Scientist: The target is an MmcQ/YjbR family DNA-binding protein from Bacteroidales.

Target sequence: MNIEDVRTFTLSLHEAVTEELFAGHWISFRIGGKWFLLMQLDAPEPRVAVKMLPEMAAELRERYDGVRPAYHMNKRHWSDLYLNLLDEDFVRQCIRESFWLVASKLPKGVRERLAGSEK

Starting minibinder: QTKREFLDALIKVIFNGFDDVETAEEYEKAIEKLEKALAAADEKAKEGGDGDGMSDAEFKKILGAYKVTLQKFKAALAKKKAAQ

Folding the sequences together gives this model.
């Protein structure tokens, strides 16, 4: 799974997912104005940062060499996924769970609007 | 400190400073940190000439893009204050 595959999958999660380029070398993805996936476009080792519950992050980092504390984000809540070290389906599931974790914490009115368009 | 290390510092300030911010006060603190990081990067750009594979022109262009990002955050802060 490469960074373009990640971008395509991430944009498919919900029509309200937005992306933003930072200076042509980072791309971020938001739901309800909150980040759930960050991607460095020029990283020598392809990787993406996702949110995880701290307990889950600790477990996955112990089990998988390709799951590491995030370099550019809060290490308690964000982990880096090294795309060349992980199965594609595992990466997709981590991205989906990051989306759900972030979306579940949005204000009630925002969550209701998103649920109405998820169908 | 290399040009790339300054860029890493900028993106860390943005992602850690603006993730989950809700109040104008939190926004102001994040903006101050970003201004300091950009000022340090600007000083590096004036010095010029390190050999990490990024030209001075490319570094300055990237810093310019982050200054636009800073102005977007300042506009968002102004909107938050107006809504109070």
């Amino acid at each position: 799974m490469n960074i373009e595959d990640v971008r395509t999958f991430t944009l498919s999660l919900h029509e309200a997912v937005t992306e933003e380029l930072f200076a042509g070398h980072w791309i971020s993805f938001r739901i309800g104005g909150k980040w759930f996936l960050l991607m460095q476009l020029d990283a020598p080792e392809p990787r993406v940062a996702v949110k995880m519950l701290p307990e889950m992050a600790a477990e996955l980092r112990e089990r998988y060499d390709g799951v590491r504390p995030a370099y550019h984000m809060n290490k308690r809540h964000w982990s880096d996924l090294y795309l060349n070290l992980l199965d594609e389906d595992f990466v997709r599931q981590c991205i989906r769970e990051s989306f759900w974790l972030v979306a579940s914490k949005l204000p009630k009115g925002v969550r209701e609007r998103l649920a109405g368009s998820e169908k | 400190q290399t040009k790339r290390e300054f860029l890493d510092a900028l993106i860390k300030v943005i992602f850690n400073g603006f993730d989950d911010v809700e109040t104008a006060e939190e926004y102001e603190k994040a903006i101050e940190k970003l201004e300091k990081a950009l000022a340090a990067a600007d000083e590096k750009a004036k010095e010029g000439g390190d050999g990490d594979g990024m030209s001075d022109a490319e570094f300055k262009k990237i810093l310019g893009a982050y200054k636009v990002t800073l102005q977007k955050f300042k506009a968002a802060l102004a909107k938050k204050k107006a809504a109070q």

All the structures and binding effects we discuss are computed predictions, not measurements.

The first mutant carries Leu7→Phe and Phe15→Ile in the binder's first helix. Leu7 rests against target His25, and Phe15 sits among target Phe22, Trp26, Trp35, Leu38 and Met73. Do these edits compromise binding?

Colleague: Yes, they are predicted to, so the starting design remains the current lead. Phe7 finds no steady partner, and Ile15 misses target Phe22. A shorter, branched side chain may fill that hydrophobic pocket less well, though either edit could be responsible.

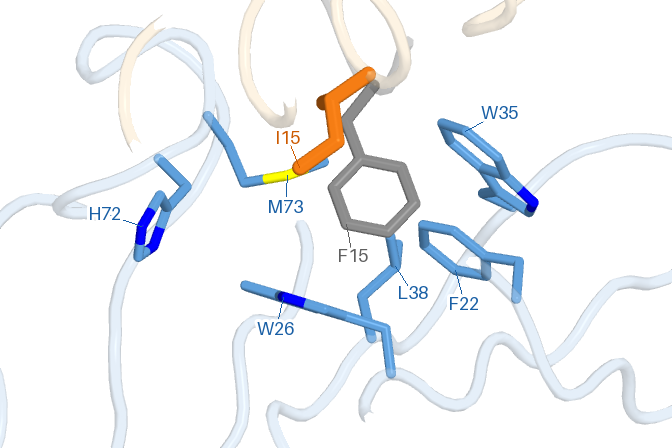
Phe15→Ile, with the old side chain gray, the new one orange, and target Phe22, Trp26, Trp35, Leu38, His72 and Met73 blue. The close-ups each come from a single predicted structure, whose polar contacts are dashed; a bond that most other predictions lack is treated as absent in the text.

Scientist: Next come Ile11→Phe in helix 1 and Ala65→Arg in helix 3. Ile11 touches target Phe22, Trp26 and His72, while Ala65 touches target Ala23. Does this mutant outperform the current lead?

Colleague: No, it is predicted to underperform. Phe11 loses target Phe22, and Arg65 reaches nothing beyond target Ala23. The ring may fit less snugly than isoleucine, but the edits aren't separated.

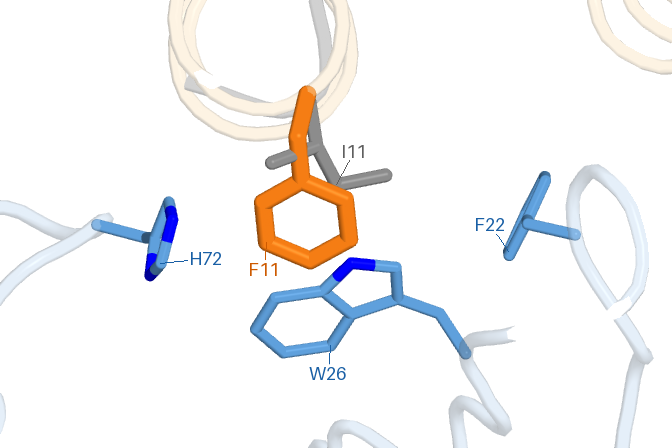
Ile11→Phe beside target Phe22, Trp26 and His72.

Scientist: Take Asp42→Glu in helix 2, with Ile62→Glu and Ala76→Glu in helix 3. Ile62 grazes target Ala23 and His25, and the others have no lasting contact. Which way, if any, does binding move?

Colleague: Upward, in the prediction, making this the current lead. Glu62 lies against target His25 and hydrogen-bonds to it. Glu76 forms a salt bridge with target Arg30, although it also approaches the like-charged target Glu20. Either new polar pairing could explain the gain.

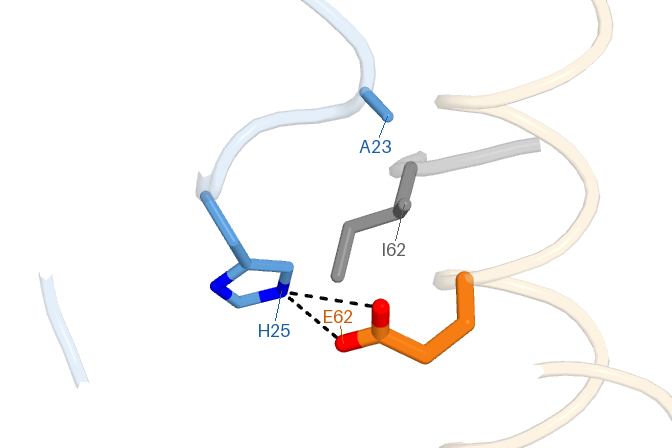
Ile62→Glu beside target Ala23 and His25.

Scientist: In helix 1, Phe15 occupies the hydrophobic pocket, now also touching target His72, and Phe18 leans on target Trp35. How do Phe15→Tyr and Phe18→Glu affect affinity?

Colleague: Predicted affinity falls sharply. No reliable bound arrangement emerges, so I can't describe new contacts. Putting a hydroxyl and a carboxylate against nonpolar surface probably strips them of water without compensation.

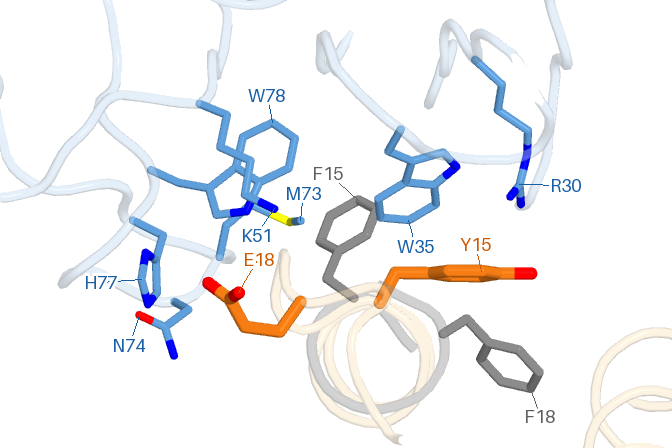
Phe15→Tyr and Phe18→Glu, with target residues including Trp35, Met73 and Trp78.

Scientist: Ala75, in helix 3, has no steady contact with the target. Is the Ala75→Arg mutant predicted to bind more strongly?

Colleague: No, it appears comparable, and the edit is dropped. Arginine finds no partner either, which likely explains the indifference.

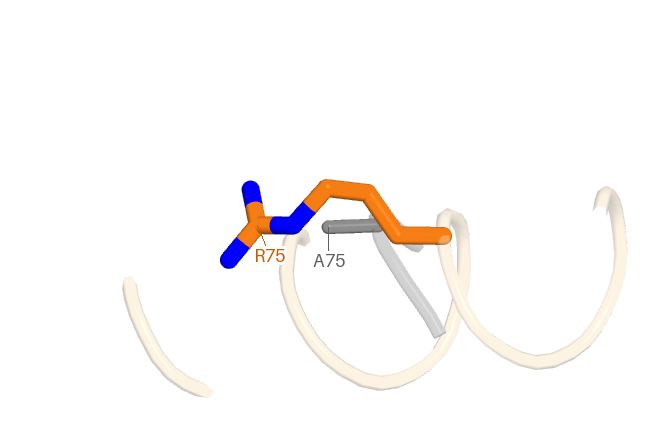
Ala75→Arg, with no target residue near enough to draw.

Scientist: Now Ile11→Ser and Phe18→Leu, plus Val21→Gly in the loop after helix 1. Ile11 meets target Phe22, Trp26 and His72, Phe18 meets target Trp35, and Val21 makes a backbone hydrogen bond to target Lys34. Does the complex strengthen or weaken?

Colleague: The modelled complex weakens. Ser11 hydrogen-bonds to target Trp26 but loses the other rings, Leu18 only brushes target Trp35, and Gly21 lets go of target Lys34. The new bond apparently can't repay what the smaller residues give up.

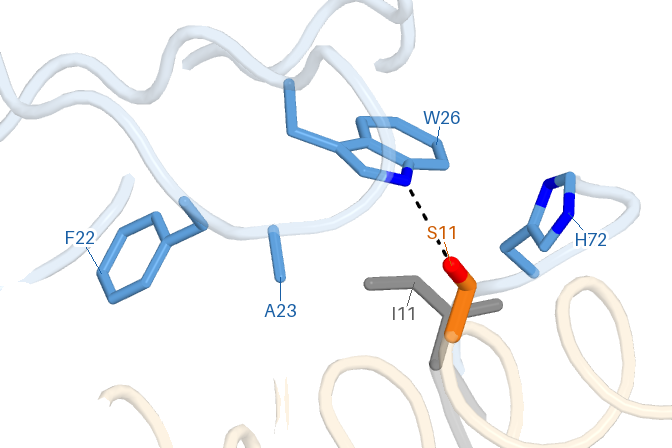
Ile11→Ser beside target Phe22, Ala23, Trp26 and His72.

Scientist: Lys12, in helix 1, lies along target Tyr71 and His72. Does Lys12→Thr compromise binding?

Colleague: No, predicted binding matches the current lead, which keeps Lys12. Thr12 hydrogen-bonds to target His72, perhaps an even trade for the lost packing.

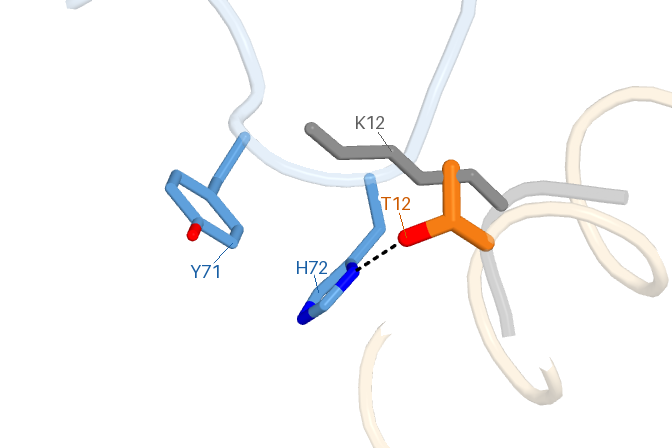
Lys12→Thr beside target Tyr71 and His72.

Scientist: Binder Glu76 pairs with target Arg30 while sitting near target Glu20. Does Glu76→Asp outperform the current lead?

Colleague: No, they are expected to perform alike, and Glu76 stays. The shorter aspartate makes no steady contact. Losing attraction and repulsion together may cancel out, so this salt bridge seems to bring little net benefit.

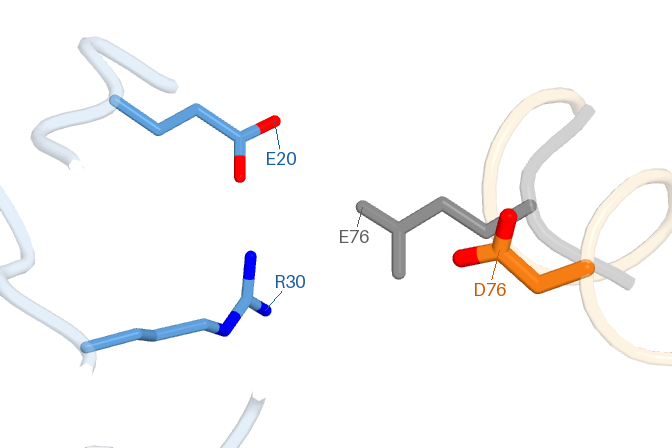
Glu76→Asp beside target Glu20 and Arg30.

Scientist: Consider Glu47→Lys in helix 2, with Glu62→Ile and Glu76→Ala. Glu47 has no stable target partner, Glu62 bonds to target His25, and Glu76 pairs with target Arg30. Where does binding go?

Colleague: Downward, by prediction. Lys47 and Ala76 hold nothing on the target, and Ile62 merely skims target Ala23 and His25. Since the salt bridge looks dispensable, I suspect the loss of Glu62, though this mutant doesn't isolate it.

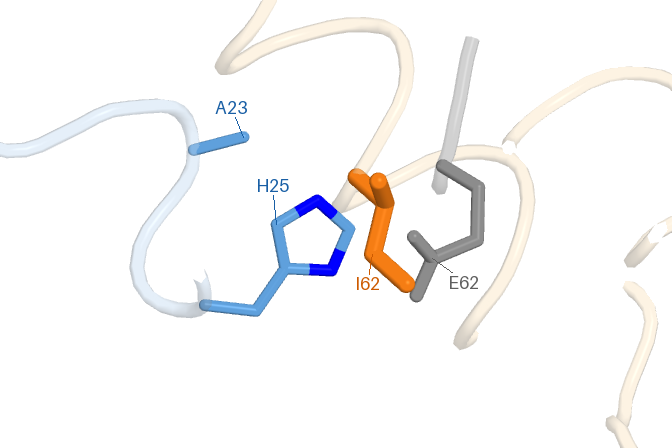
Glu62→Ile beside target Ala23 and His25.

Scientist: What does Glu62→Leu alone do to affinity, given the glutamate's packing and hydrogen bond with target His25?

Colleague: Computed affinity decreases. Leu62 still touches that histidine but can't hydrogen-bond to it. Binder Tyr66 bonds to it instead, while some contacts elsewhere slip. That suggests position 62 needs a polar partner for the histidine, beyond simple bulk.

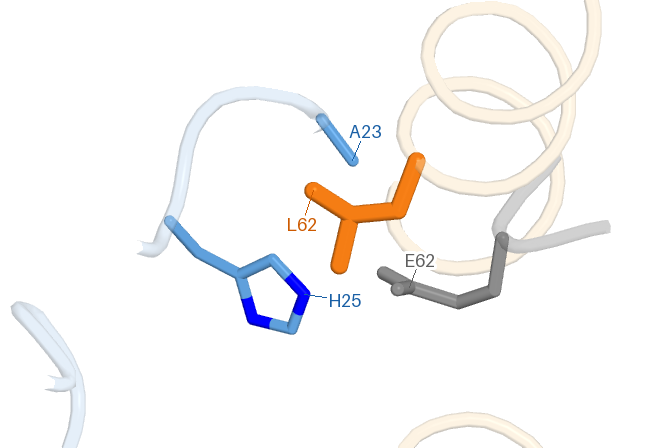
Glu62→Leu beside target Ala23 and His25.

Scientist: In the binder's loop, Asp20 and Glu22 both form salt bridges with target Lys34, and Asp20 adds a backbone hydrogen bond. Do Asp20→Glu and Glu22→Ile strengthen or weaken the complex?

Colleague: They are predicted to weaken it. Binder Glu20 switches to target Lys51, and Ile22 hardly reaches target Lys34. The loop's loosened hold on that lysine is the likely cost.

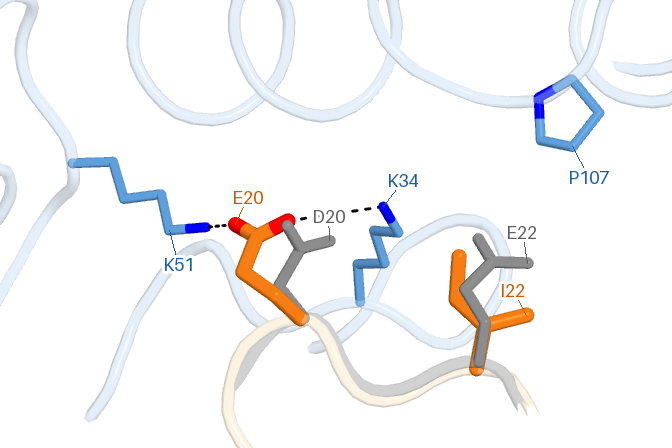
Asp20→Glu and Glu22→Ile beside target Lys34, Lys51 and Pro107.

Scientist: Binder Phe15 contacts target Phe22, Trp26, Trp35, Leu38, His72 and Met73. Is Phe15→Met predicted to bind more strongly?

Colleague: Yes, it appears to, and it becomes the current lead. Met15 touches the same residues, while binder Lys12 loses its packing, so the contacts alone don't explain the gain. A flexible, unbranched hydrophobic chain may settle into the pocket more comfortably than a rigid ring or a branched isoleucine.

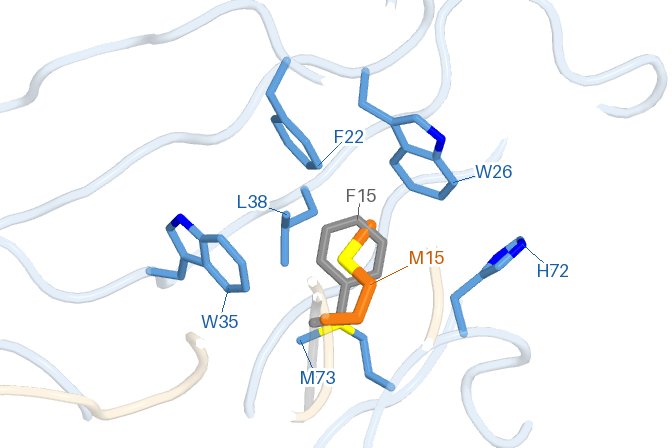
Phe15→Met among target Phe22, Trp26, Trp35, Leu38, His72 and Met73.

Scientist: Next are Tyr27→Thr in helix 2 and Phe73→Gln in helix 3. Both old rings lightly touch target Arg30, and Phe73 also grazes target Trp35. Does this mutant outperform the current lead?

Colleague: No, it is predicted to underperform by a wide margin. Thr27 has no steady contact, and Gln73 just skims target Arg30. Binder Thr69 also loses target Phe22, and Glu76 loses its salt bridge. Those changes seem small for such a drop, so the rings may support the binder's own fold.

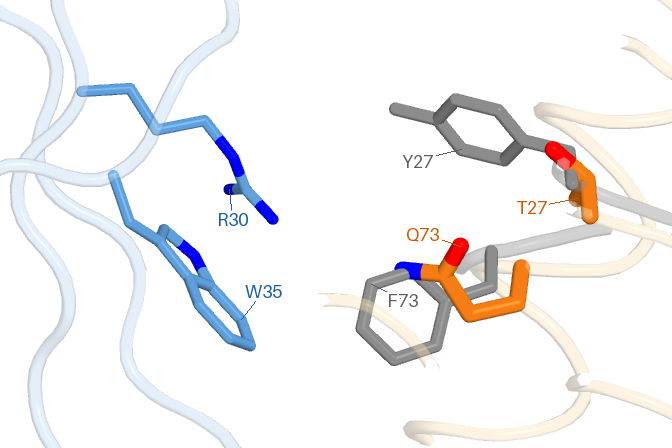
Phe73→Gln and Tyr27→Thr beside target Arg30 and Trp35.

Scientist: Ile14 in helix 1 touches target Phe22, and Ala65 in helix 3 touches target Ala23. In what direction do Ile14→Leu and Ala65→Tyr move binding?

Colleague: Predicted binding moves up, and both edits join the current lead. Leu14 reaches target Trp35 as well as Phe22, and Tyr65 spreads across target Ala23, Gly24 and His25. Broader packing plausibly helps, though neither edit can take sole credit.

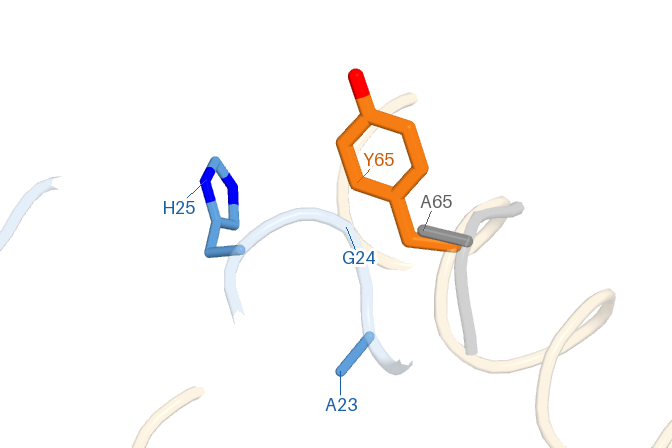
Ala65→Tyr beside target Ala23, Gly24 and His25.

Scientist: Loop residue Asp20 holds target Lys34 by a salt bridge and a backbone hydrogen bond. What is the effect of Asp20→Trp on affinity?

Colleague: Nothing discernible in the prediction, so Asp20 stays. Trp20 lies against target Lys34, Val102, Lys105 and Leu106. That new packing may offset the lost polar bonds.

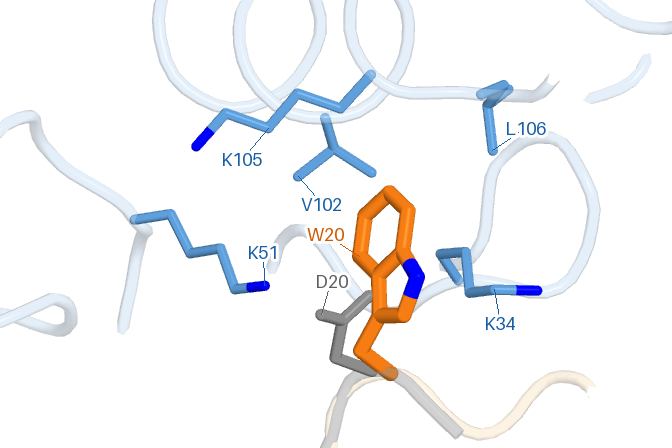
Asp20→Trp beside target Lys34, Lys51, Val102, Lys105 and Leu106.

Scientist: Now Leu14→Ile, Met15→Phe and Tyr65→Asp. Leu14 spans target Phe22 and Trp35, Met15 fills the pocket, and Tyr65 covers target Ala23 through His25. Is the complex stronger or weaker?

Colleague: Much weaker, as modelled. Ile14 only brushes those rings, Phe15 still occupies the pocket, and Asp65 loses target His25. Undoing earlier edits probably combines with the cost of an unpaired charge against the target's loop.

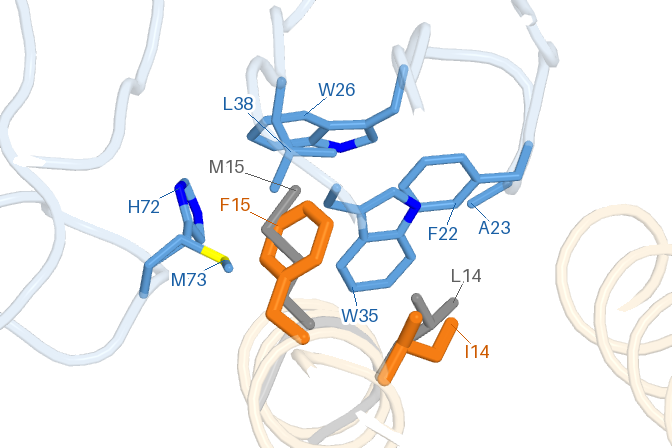
Met15→Phe and Leu14→Ile, with target residues including Phe22, Trp26 and Trp35.

Scientist: With Leu14 against target Phe22 and Trp35, and Glu62 bonded to target His25, do Leu14→Arg and Glu62→Gln compromise binding?

Colleague: Yes, severely in the prediction, which gives no trustworthy placement of the binder. Glutamine can still hydrogen-bond, so I suspect the charge forced into a hydrophobic contact, but the edits aren't tested apart.

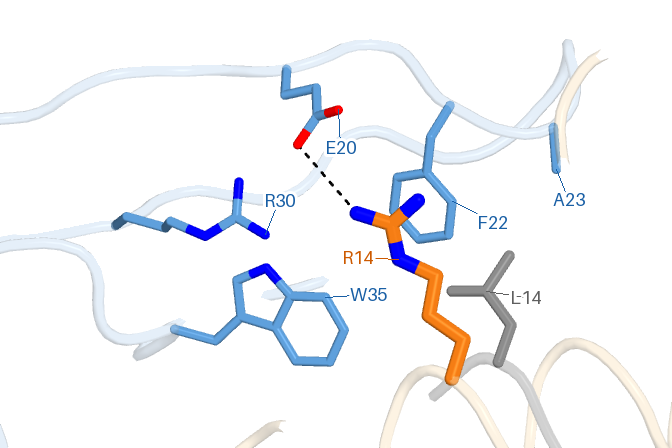
Leu14→Arg, with target residues including Phe22, Arg30 and Trp35.

Scientist: Thr69, in helix 3, touches target Phe22 and hydrogen-bonds to the backbone of target Ala23. Does Thr69→Ile outperform the current lead?

Colleague: No, it is expected to underperform. Ile69 keeps target Phe22 but has no hydroxyl for the bond. Binder Leu14 also loses target Trp35, and Tyr65 loses target His25. The same bond disappears without penalty in the Glu76→Asp mutant, so extra bulk disturbing nearby packing may matter here.

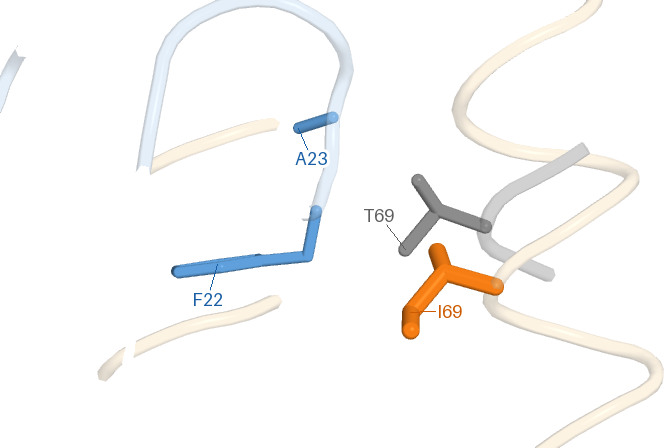
Thr69→Ile beside target Phe22 and Ala23.

Scientist: Which design is best overall?

Colleague: The one carrying Ile14→Leu, Phe15→Met, Asp42→Glu, Ile62→Glu, Ala65→Tyr and Ala76→Glu. It is predicted to bind far better than the starting design, with a confidently modelled interface.

Its sequence: QTKREFLDALIKVLMNGFDDVETAEEYEKAIEKLEKALAAAEEKAKEGGDGDGMSDAEFKKELGYYKVTLQKFKAELAKKKAAQ

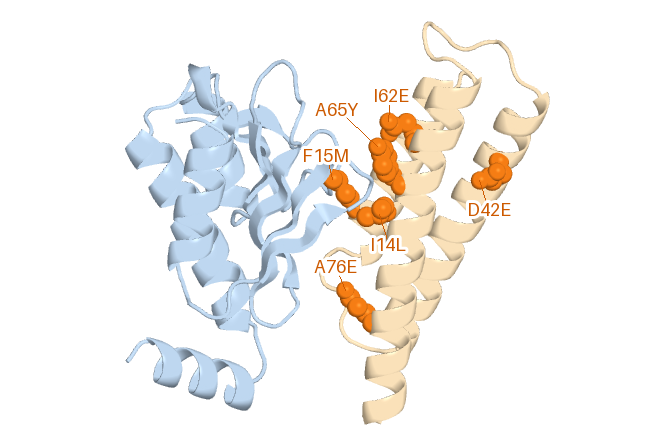
The whole final complex, with the target pale blue, the binder pale orange, and side chains that differ from the start as orange spheres.

Scientist: So what does this target want from a binder?

Colleague: The predictions favor a hydrophobic face on helix 1 against target Phe22, Trp26 and Trp35, made of Ile11, Leu14, a flexible Met15 and an aromatic Phe18. In the following loop they favor acidic residues, with Asp19 pairing with target Lys51, and Asp20 and Glu22 with target Lys34, although tryptophan serves about as well at position 20.

On helix 3, they favor a hydrogen-bonding Glu62 for target His25, a broad Tyr65 over target Ala23 through His25, and a small, polar Thr69 beside target Phe22 and Ala23. Binder positions 12, 75 and 76 tolerate the single edits tried.

They argue against polar or charged groups in the hydrophobic face, nonpolar replacements at 62 and 69, and removing the binder's Tyr27 and Phe73 together, however lightly those rings touch the target. The preferences at 15, 62 and 69 are the best supported, because single edits isolate them.